# Changing a minibinder against a PorT family protein

The target is a PorT family protein from Sphingobacteriaceae, possibly just one domain of it.

Target sequence: MNSRLCFFLLCFRSCLPCKAQMYYENNPRTFKGLLSAGLNGSQIDGDGPAGYHSWGFTGGIGTAVQWHRNISTSIELLYSQRGSVQKGEMKNGAVERFKINTDYIEMPVCLNVNDNKALTVGVGISPAVLLNYRIAYQLTDAATGTVNTTPPVCLANPMKEYDVSGLVKMQFRCFRSLSIGAKYQYSLISLRPPCEGDTRANGQYHNVIGFYLQYKI

Starting binder sequence: SEEPLFVEILYLNGSHYLIIFFRRDGEYRLRVRRLEDGEEIEGPADNDPHPSAKVLYYISILEARR

In silico complex, binder last:
């Protein structure tokens, strides 16, 4: 049985014997502060290209509440960059290039389960509002080098000003207050109609894998 | 005549901007149009194929015209 008195007495001079086994706190409804920073690798499903070639930053603050020794709920407020990149692909005798960058403020709400050591896994839903976006487009005829800058309708249509995504995450506590993690995030609603000639007829969706550091206050 | 190089669609401050980067008579130029009202400005660009700072400058002029 770990106790808070034992933890306090040992942390002052030498808490090393308890360190490896004192991962969780048996103190329900204690709010803990969170700081997060990381990188996103992203794509947009339904815009043609595959692969996580668009990179962006994410970071922000949050809070977590421990309900049981193994179960917590967290809510964060994050800045998140997502997008898609087509670096150059032959289409009908022309090379198509485009880059989509989107910036969001999102509020992930997660249910987290830990193993009382270092590993935490979580699932959640993240509503987001769009701050801005940028789409750059170019189509170059392979034979003549002539450039066409008219984007297809699927790229020209305005994006929705909001998104809601589902996420799963896994994180490891590296130090007492510091964790490293990875998350997978996918839009639950369409961002806009699908591109013409797209093999998916269901619309466009953010598809994001993130790697982050989290600091508990 | 005009040689277009790329186009950008930018959503910023609740407005959509269409930006055309092109080359005319050996000079790089930008054309920026606010899609909501059709207000447009064209001017010189830097000798950089992708001059983001100039785009923001022309957008600021369009915002000042409100």
């Amino acid at each position: 049985m770990n106790s808070r008195l034992c933890f306090f007495l040992l942390c002052f001079r030498s808490c090393l014997p308890c360190k490896a086994q004192m991962y969780y706190e048996n103190n329900p409804r204690t709010f803990k502060g969170l700081l997060s920073a990381g990188l996103n690798g992203s794509q947009i499903d339904g815009d043609g290209p595959a692969g996580y070639h668009s990179w962006g930053f994410t970071g922000g603050i949050g809070t977590a509440v421990q309900w049981h020794r193994n179960i917590s709920t967290s809510i964060e407020l994050l800045y998140s960059q997502r997008g898609s990149v087509q670096k150059g692909e032959m289409k009908n005798g022309a090379v198509e290039r485009f880059k989509i960058n989107t910036d969001y403020i999102e509020m992930p709400v997660c249910l987290n389960v830990n193993d009382n050591k270092a590993l935490t896994v979580g699932v959640g839903i993240s509503p987001a509002v769009l701050l801005n976006y940028r789409i750059a487009y170019q189509l170059t005829d392979a034979a003549t080098g002539t450039v066409n800058t008219t984007p297809p309708v699927c790229l020209a249509n305005p994006m929705k000003e909001y998104d809601v995504s589902g996420l799963v995450k896994m994180q490891f506590r590296c130090f007492r207050s510091l964790s490293i993690g990875a998350k997978y995030q996918y839009s639950l609603i369409s961002l806009r109609p699908p591109c013409e000639g797209d093999t998916r007829a269901n619309g466009q969706y953010h598809n994001v894998i993130g790697f982050y550091l989290q600091y508990k206050i | 005549s005009e040689e277009p190089l790329f186009v950008e669609i930018l959503y910023l401050n609740g407005s959509h901007y269409l930006i055309i980067f092109f080359r005319r008579d050996g000079e790089y130029r930008l054309r920026v149009r606010r899609l909501e009202d059709g207000e447009e400005i064209e001017g010189p660009a830097d000798n950089d194929p992708h001059p983001s700072a100039k785009v923001l400058y022309y957008i600021s002029i369009l915002e000042a015209r409100r």

All structures and binding outcomes here are computed predictions, not laboratory measurements.

1. Leu10Trp changes a residue in the binder's first strand that rests against the target's Arg134. Benchmarked against the starting design, this variant ranks higher for predicted binding. Trp10 keeps the contact, while the binder's Glu8 stops packing against the same arginine. A broad aromatic ring may suit arginine's long chain and flat, charged tip better than leucine does. This variant becomes the reference, the best design so far.

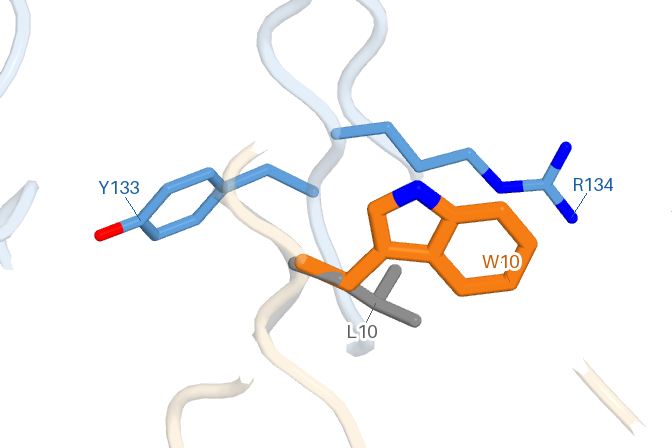
Leu10Trp beside target Tyr133 and Arg134, with the old side chain in gray, the new one in orange and target residues in blue. Throughout, dashed lines are the polar contacts of just the one model drawn; the text counts only contacts that most of the models share.

2. Trp10Leu + Tyr11Glu restores the leucine by the target's Arg134 and replaces its neighbor. Tyr11 lies against target Leu130, Asn132 and Tyr133, and shares a backbone hydrogen bond with Tyr133. Here's the takeaway: predicted binding deteriorates sharply. No reliable bound position emerges. The starting design formed an interface with Leu10, so suspicion falls on the glutamate, which puts a charge where a ring used to sit.

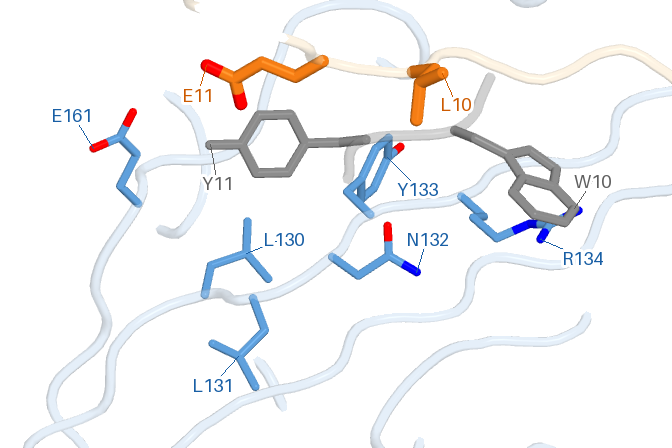
Trp10Leu + Tyr11Glu, with target Leu130 through Arg134 and Glu161.

3. Tyr11Phe + Leu12Met removes the hydroxyl from that same tyrosine and replaces a leucine that only grazes the target's Asn132. The model suggests this variant probably binds less strongly. Phe11 keeps the tyrosine's contacts and also touches target Glu161, while Met12 brushes target Leu131 and Asn132. The hydroxyl may matter, since it bonds to Glu161 in the starting design, but the two changes can't be separated.

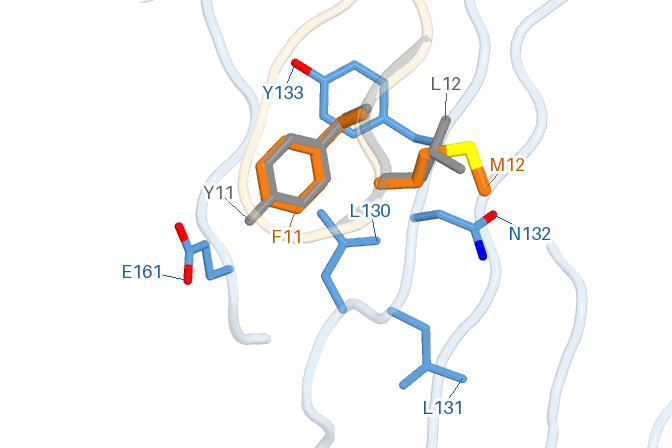
Tyr11Phe + Leu12Met, with target Leu130 through Tyr133 and Glu161.

4. Leu5Ser changes a first-strand residue that makes a backbone hydrogen bond to the target's Gln138. Against the reference, the variant ranks far lower for predicted binding, and the model can't place it with confidence. Serine could make the same backbone bond, so the contacts don't explain the loss. Leucine's greasy bulk may help hold this end of the strand in shape.

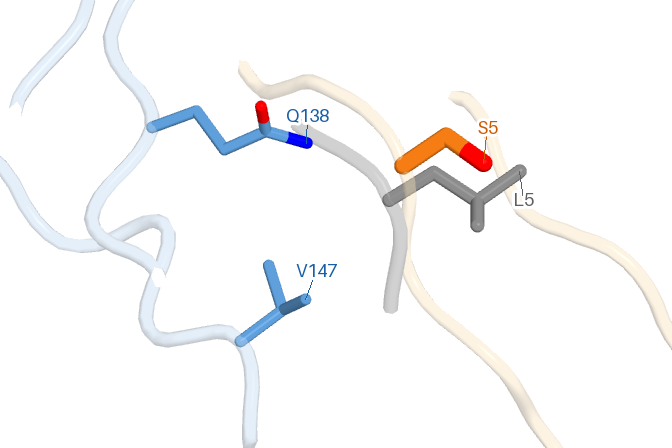
Leu5Ser, with target Gln138 and Val147.

5. Ile9Leu rearranges a side chain that sits against the target's Ala156, at a position whose backbone pairs with target Ile135. The takeaway is a steep drop in predicted binding. Yet Leu9 keeps both interactions and adds packing against Ile135, so lost contacts aren't the cause. Isoleucine branches right next to the backbone, which favors a strand conformation, and its exact shape may fit better here.

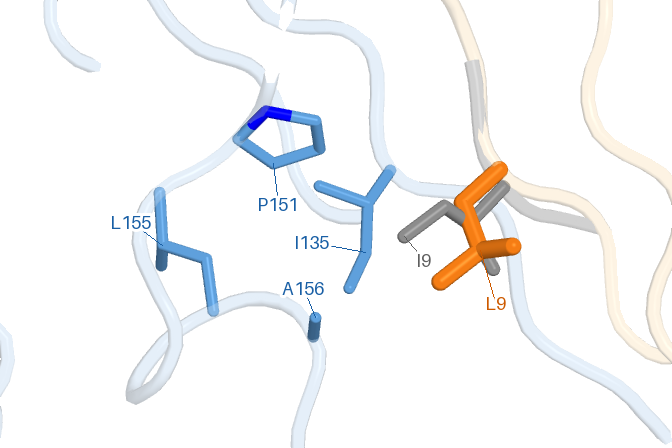
Ile9Leu, with target Ile135, Pro151, Leu155 and Ala156.

6. Phe6Ile replaces a first-strand ring in light contact with the target's Tyr137, Gln138 and Thr149. This variant is expected to bind much less strongly. Ile6 finds no lasting contact, and its neighbors let go too: Leu5 loses its bond to Gln138, and Val7 loses both its backbone bond and its packing with Tyr137. The ring seems to keep this stretch seated, however little it touches.

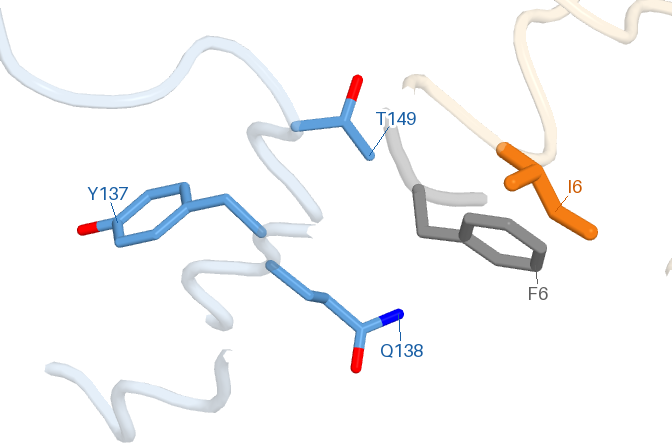
Phe6Ile, with target Tyr137, Gln138 and Thr149.

7. Pro4Lys + Ile9Met changes a first-strand proline that skims the target's Val147 and Thr149, along with the isoleucine by target Ala156. The pair ranks far below the reference for predicted binding. Lys4 makes no consistent contact, and Met9 keeps the backbone bond to Ile135 but leaves Ala156. The binder's Leu5 and Val7 also lose their hold on Gln138 and Tyr137. Either flexible newcomer could be loosening the strand.

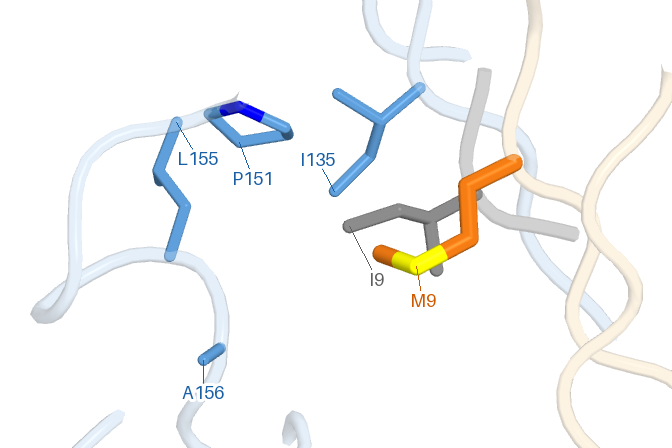
Ile9Met, with target Ile135, Pro151, Leu155 and Ala156.

8. His16Ile moves to the binder's second strand, where histidine hydrogen-bonds to the target's Tyr133 and leans on its Pro158. The takeaway this time is that predicted binding improves. Ile16 gives up the hydrogen bond and keeps the proline contact. A nonpolar, strand-friendly side chain against proline's ring is plausibly worth more than that bond. This variant becomes the reference.

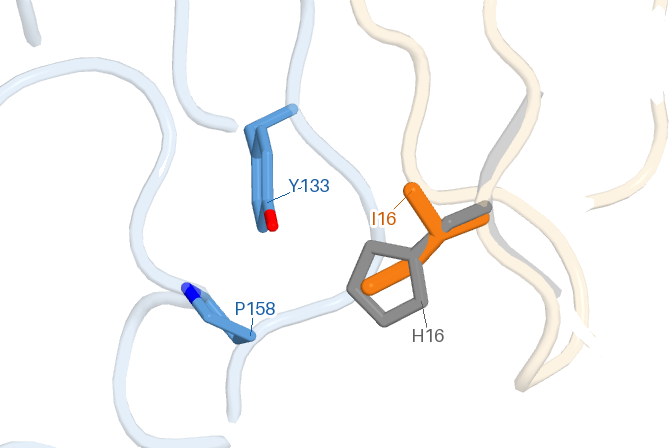
His16Ile, with target Tyr133 and Pro158.

9. Pro4Ala + Ile9Met again changes the proline near target Val147 and Thr149 and the isoleucine against target Ala156. In the model, this variant probably binds far less strongly. Ala4 has no stable contact, and the binder's Val7 stops packing against Tyr137, although Met9 keeps both the Ile135 bond and the Ala156 contact. Methionine is common to both Ile9Met variants, which makes it a suspect, but so is the loss of proline.

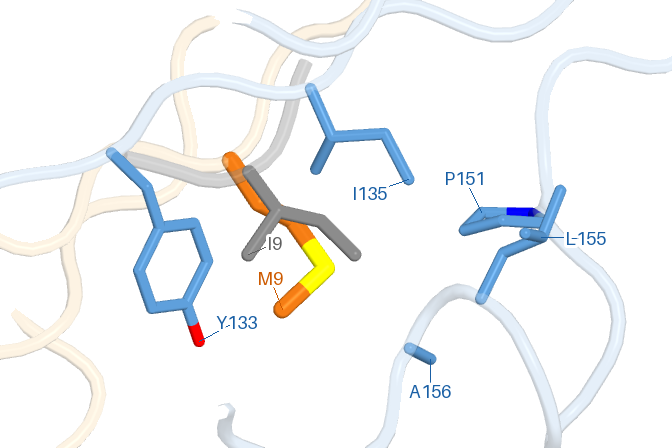
Ile9Met, with target Tyr133, Ile135, Pro151, Leu155 and Ala156.

10. Pro4Phe + Leu12Glu replaces two residues with only glancing contacts, the proline at target Val147 and Thr149 and the leucine at target Asn132. The variant ranks about level with the reference for predicted binding. Phe4 settles against Thr149, and Glu12 forms a salt bridge with target Arg134. These contacts may add little, or one change may offset the other. Proline is apparently not essential at position 4, but the reference stays as it is.

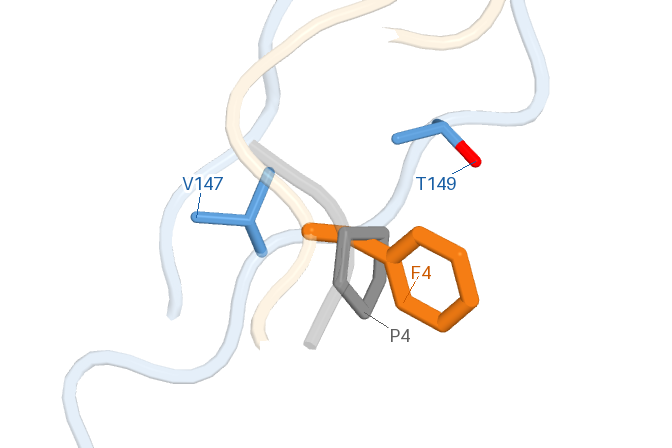
Pro4Phe, with target Val147 and Thr149.

11. Tyr11Glu now comes alone. In the current reference, the tyrosine lies against target Leu130, Asn132 and Tyr133, pairs with Tyr133's backbone and hydrogen-bonds to target Glu161. The takeaway: predicted binding deteriorates badly, with no dependable bound arrangement. Glutamate removes the ring and would bring a negative charge near Glu161, both likely costs. This change could by itself account for the result of variant 2.

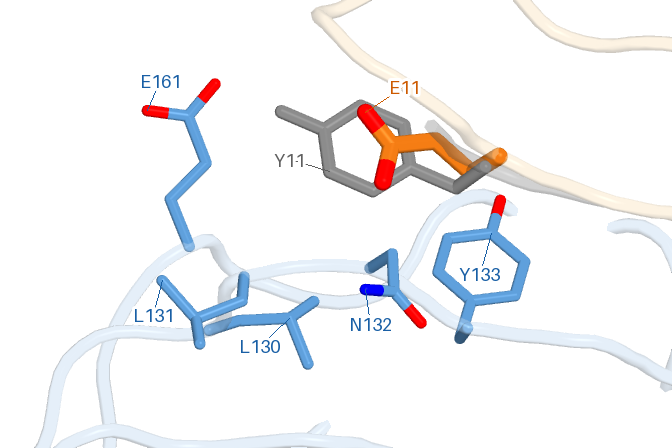
Tyr11Glu, with target Leu130 through Tyr133 and Glu161.

12. Leu5Val shortens the residue whose backbone bonds to the target's Gln138. The variant is predicted to bind less strongly. Val5 keeps the bond, so the contacts again offer no explanation. The loss is milder than with serine, which fits the idea that position 5 needs nonpolar bulk and valine supplies only some of it.

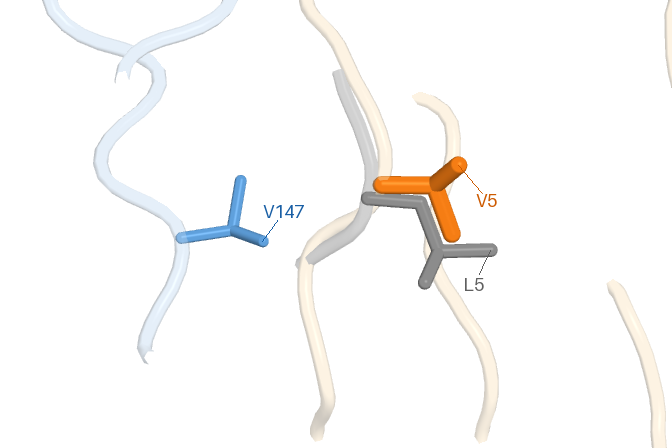
Leu5Val, with target Val147.

13. Pro4Phe + Ile9Glu changes the proline bordering target Val147 and Thr149 and the isoleucine that meets target Ile135 and Ala156. Set against the reference, it ranks far lower for predicted binding. The model finds no convincing way to dock it. Phe4 was tolerated in variant 10, so the likelier cause is Glu9, a charge aimed at a nonpolar patch.

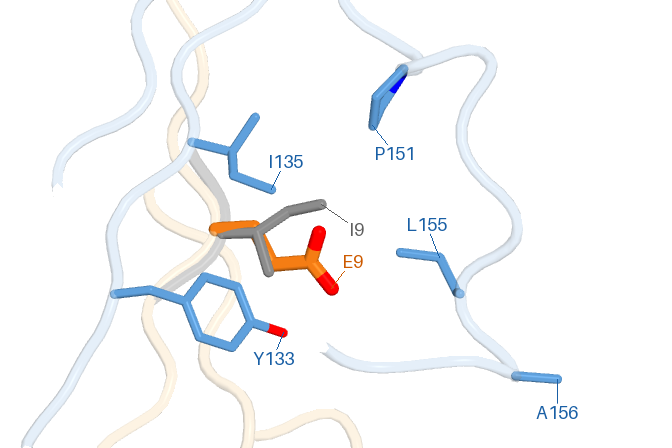
Ile9Glu, with target Tyr133, Ile135, Pro151, Leu155 and Ala156.

14. Phe6Tyr + Val7Gly adds a hydroxyl to the ring that grazes target Tyr137, Gln138 and Thr149. It also removes the side chain from a valine that rests on Tyr137 and Thr149 and pairs with Tyr137's backbone. The takeaway is better predicted binding. Tyr6 lies against Gln138, and Gly7 keeps the backbone bond. The binder's Ile9 and Leu18 now reach Tyr137, and its Ile20 reaches Thr149. Removing valine may let the second strand come closer, though neither change is tested alone. Both carry into the new reference.

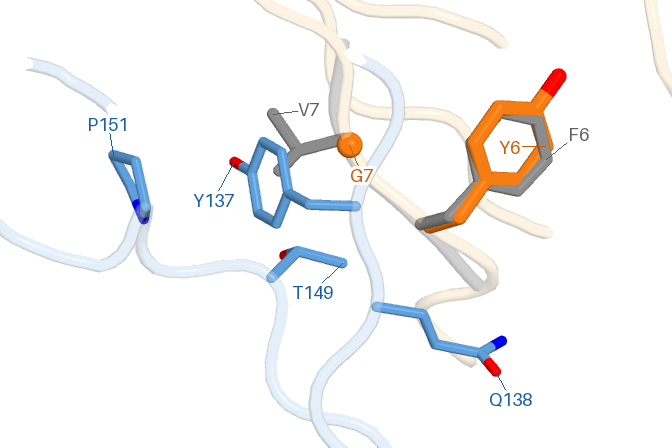
Phe6Tyr + Val7Gly, with target Tyr137, Gln138, Thr149 and Pro151.

15. Ile9Ala + Ile16Leu changes two isoleucines. Ile9 now nestles against target Tyr137, Leu155 and Ala156 while pairing with Ile135, and Ile16 touches target Pro158. This variant is expected to bind far less strongly, and its placement is uncertain. Alanine probably leaves a gap in the nonpolar patch, in keeping with the other Ile9 replacements, but Leu16 may contribute.

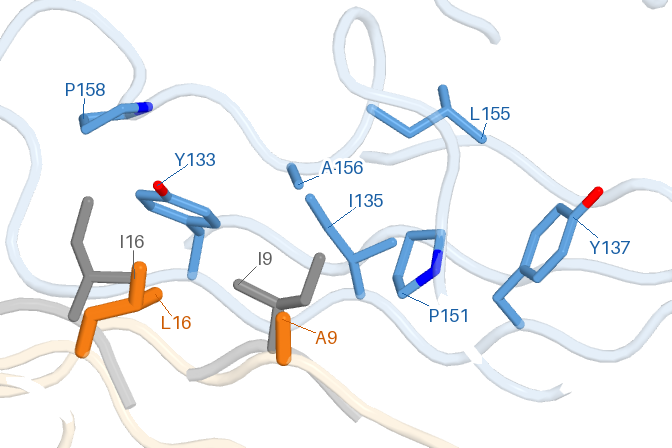
Ile9Ala + Ile16Leu, with target residues including Ile135, Tyr137, Leu155, Ala156 and Pro158.

The best design overall is variant 14, carrying Phe6Tyr + Val7Gly + Leu10Trp + His16Ile. It ranks far above the starting design for predicted binding, and its interface is modelled with confidence.

Final binder sequence: SEEPLYGEIWYLNGSIYLIIFFRRDGEYRLRVRRLEDGEEIEGPADNDPHPSAKVLYYISILEARR

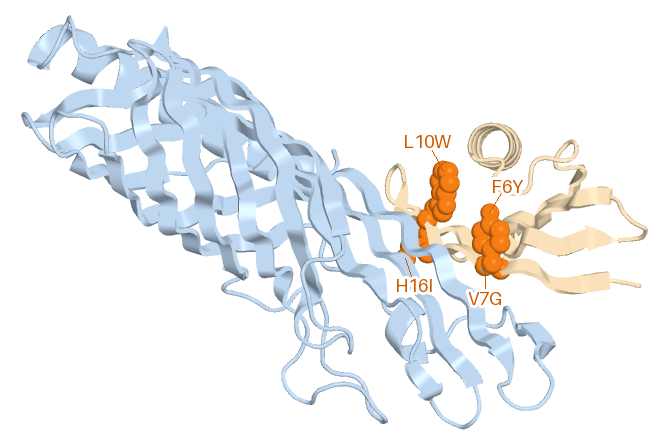
The final complex, with the target in pale blue, the binder in pale orange and side chains that differ from the start as orange spheres.

For this target, the predictions favor a binder strand running alongside a target strand, with the backbones of binder positions 7, 9 and 11 bonded to target Tyr137, Ile135 and Tyr133. Position 9 does best as isoleucine, against target Tyr137, Leu155 and Ala156. Position 11 favors tyrosine, with its ring by target Leu130 and its hydroxyl available to Glu161.

Around that core, the predictions favor tryptophan at 10 against target Arg134, leucine at 5, and an aromatic ring at 6 by target Gln138, best as tyrosine together with glycine at 7. The second strand adds nonpolar contacts: Ile16 with target Pro158, Leu18 with Tyr137 and Pro151, and Ile20 with Thr149. They argue against glutamate at 9 or 11, smaller side chains at 5, losing the ring at 6, and even a swap as mild as leucine for Ile9.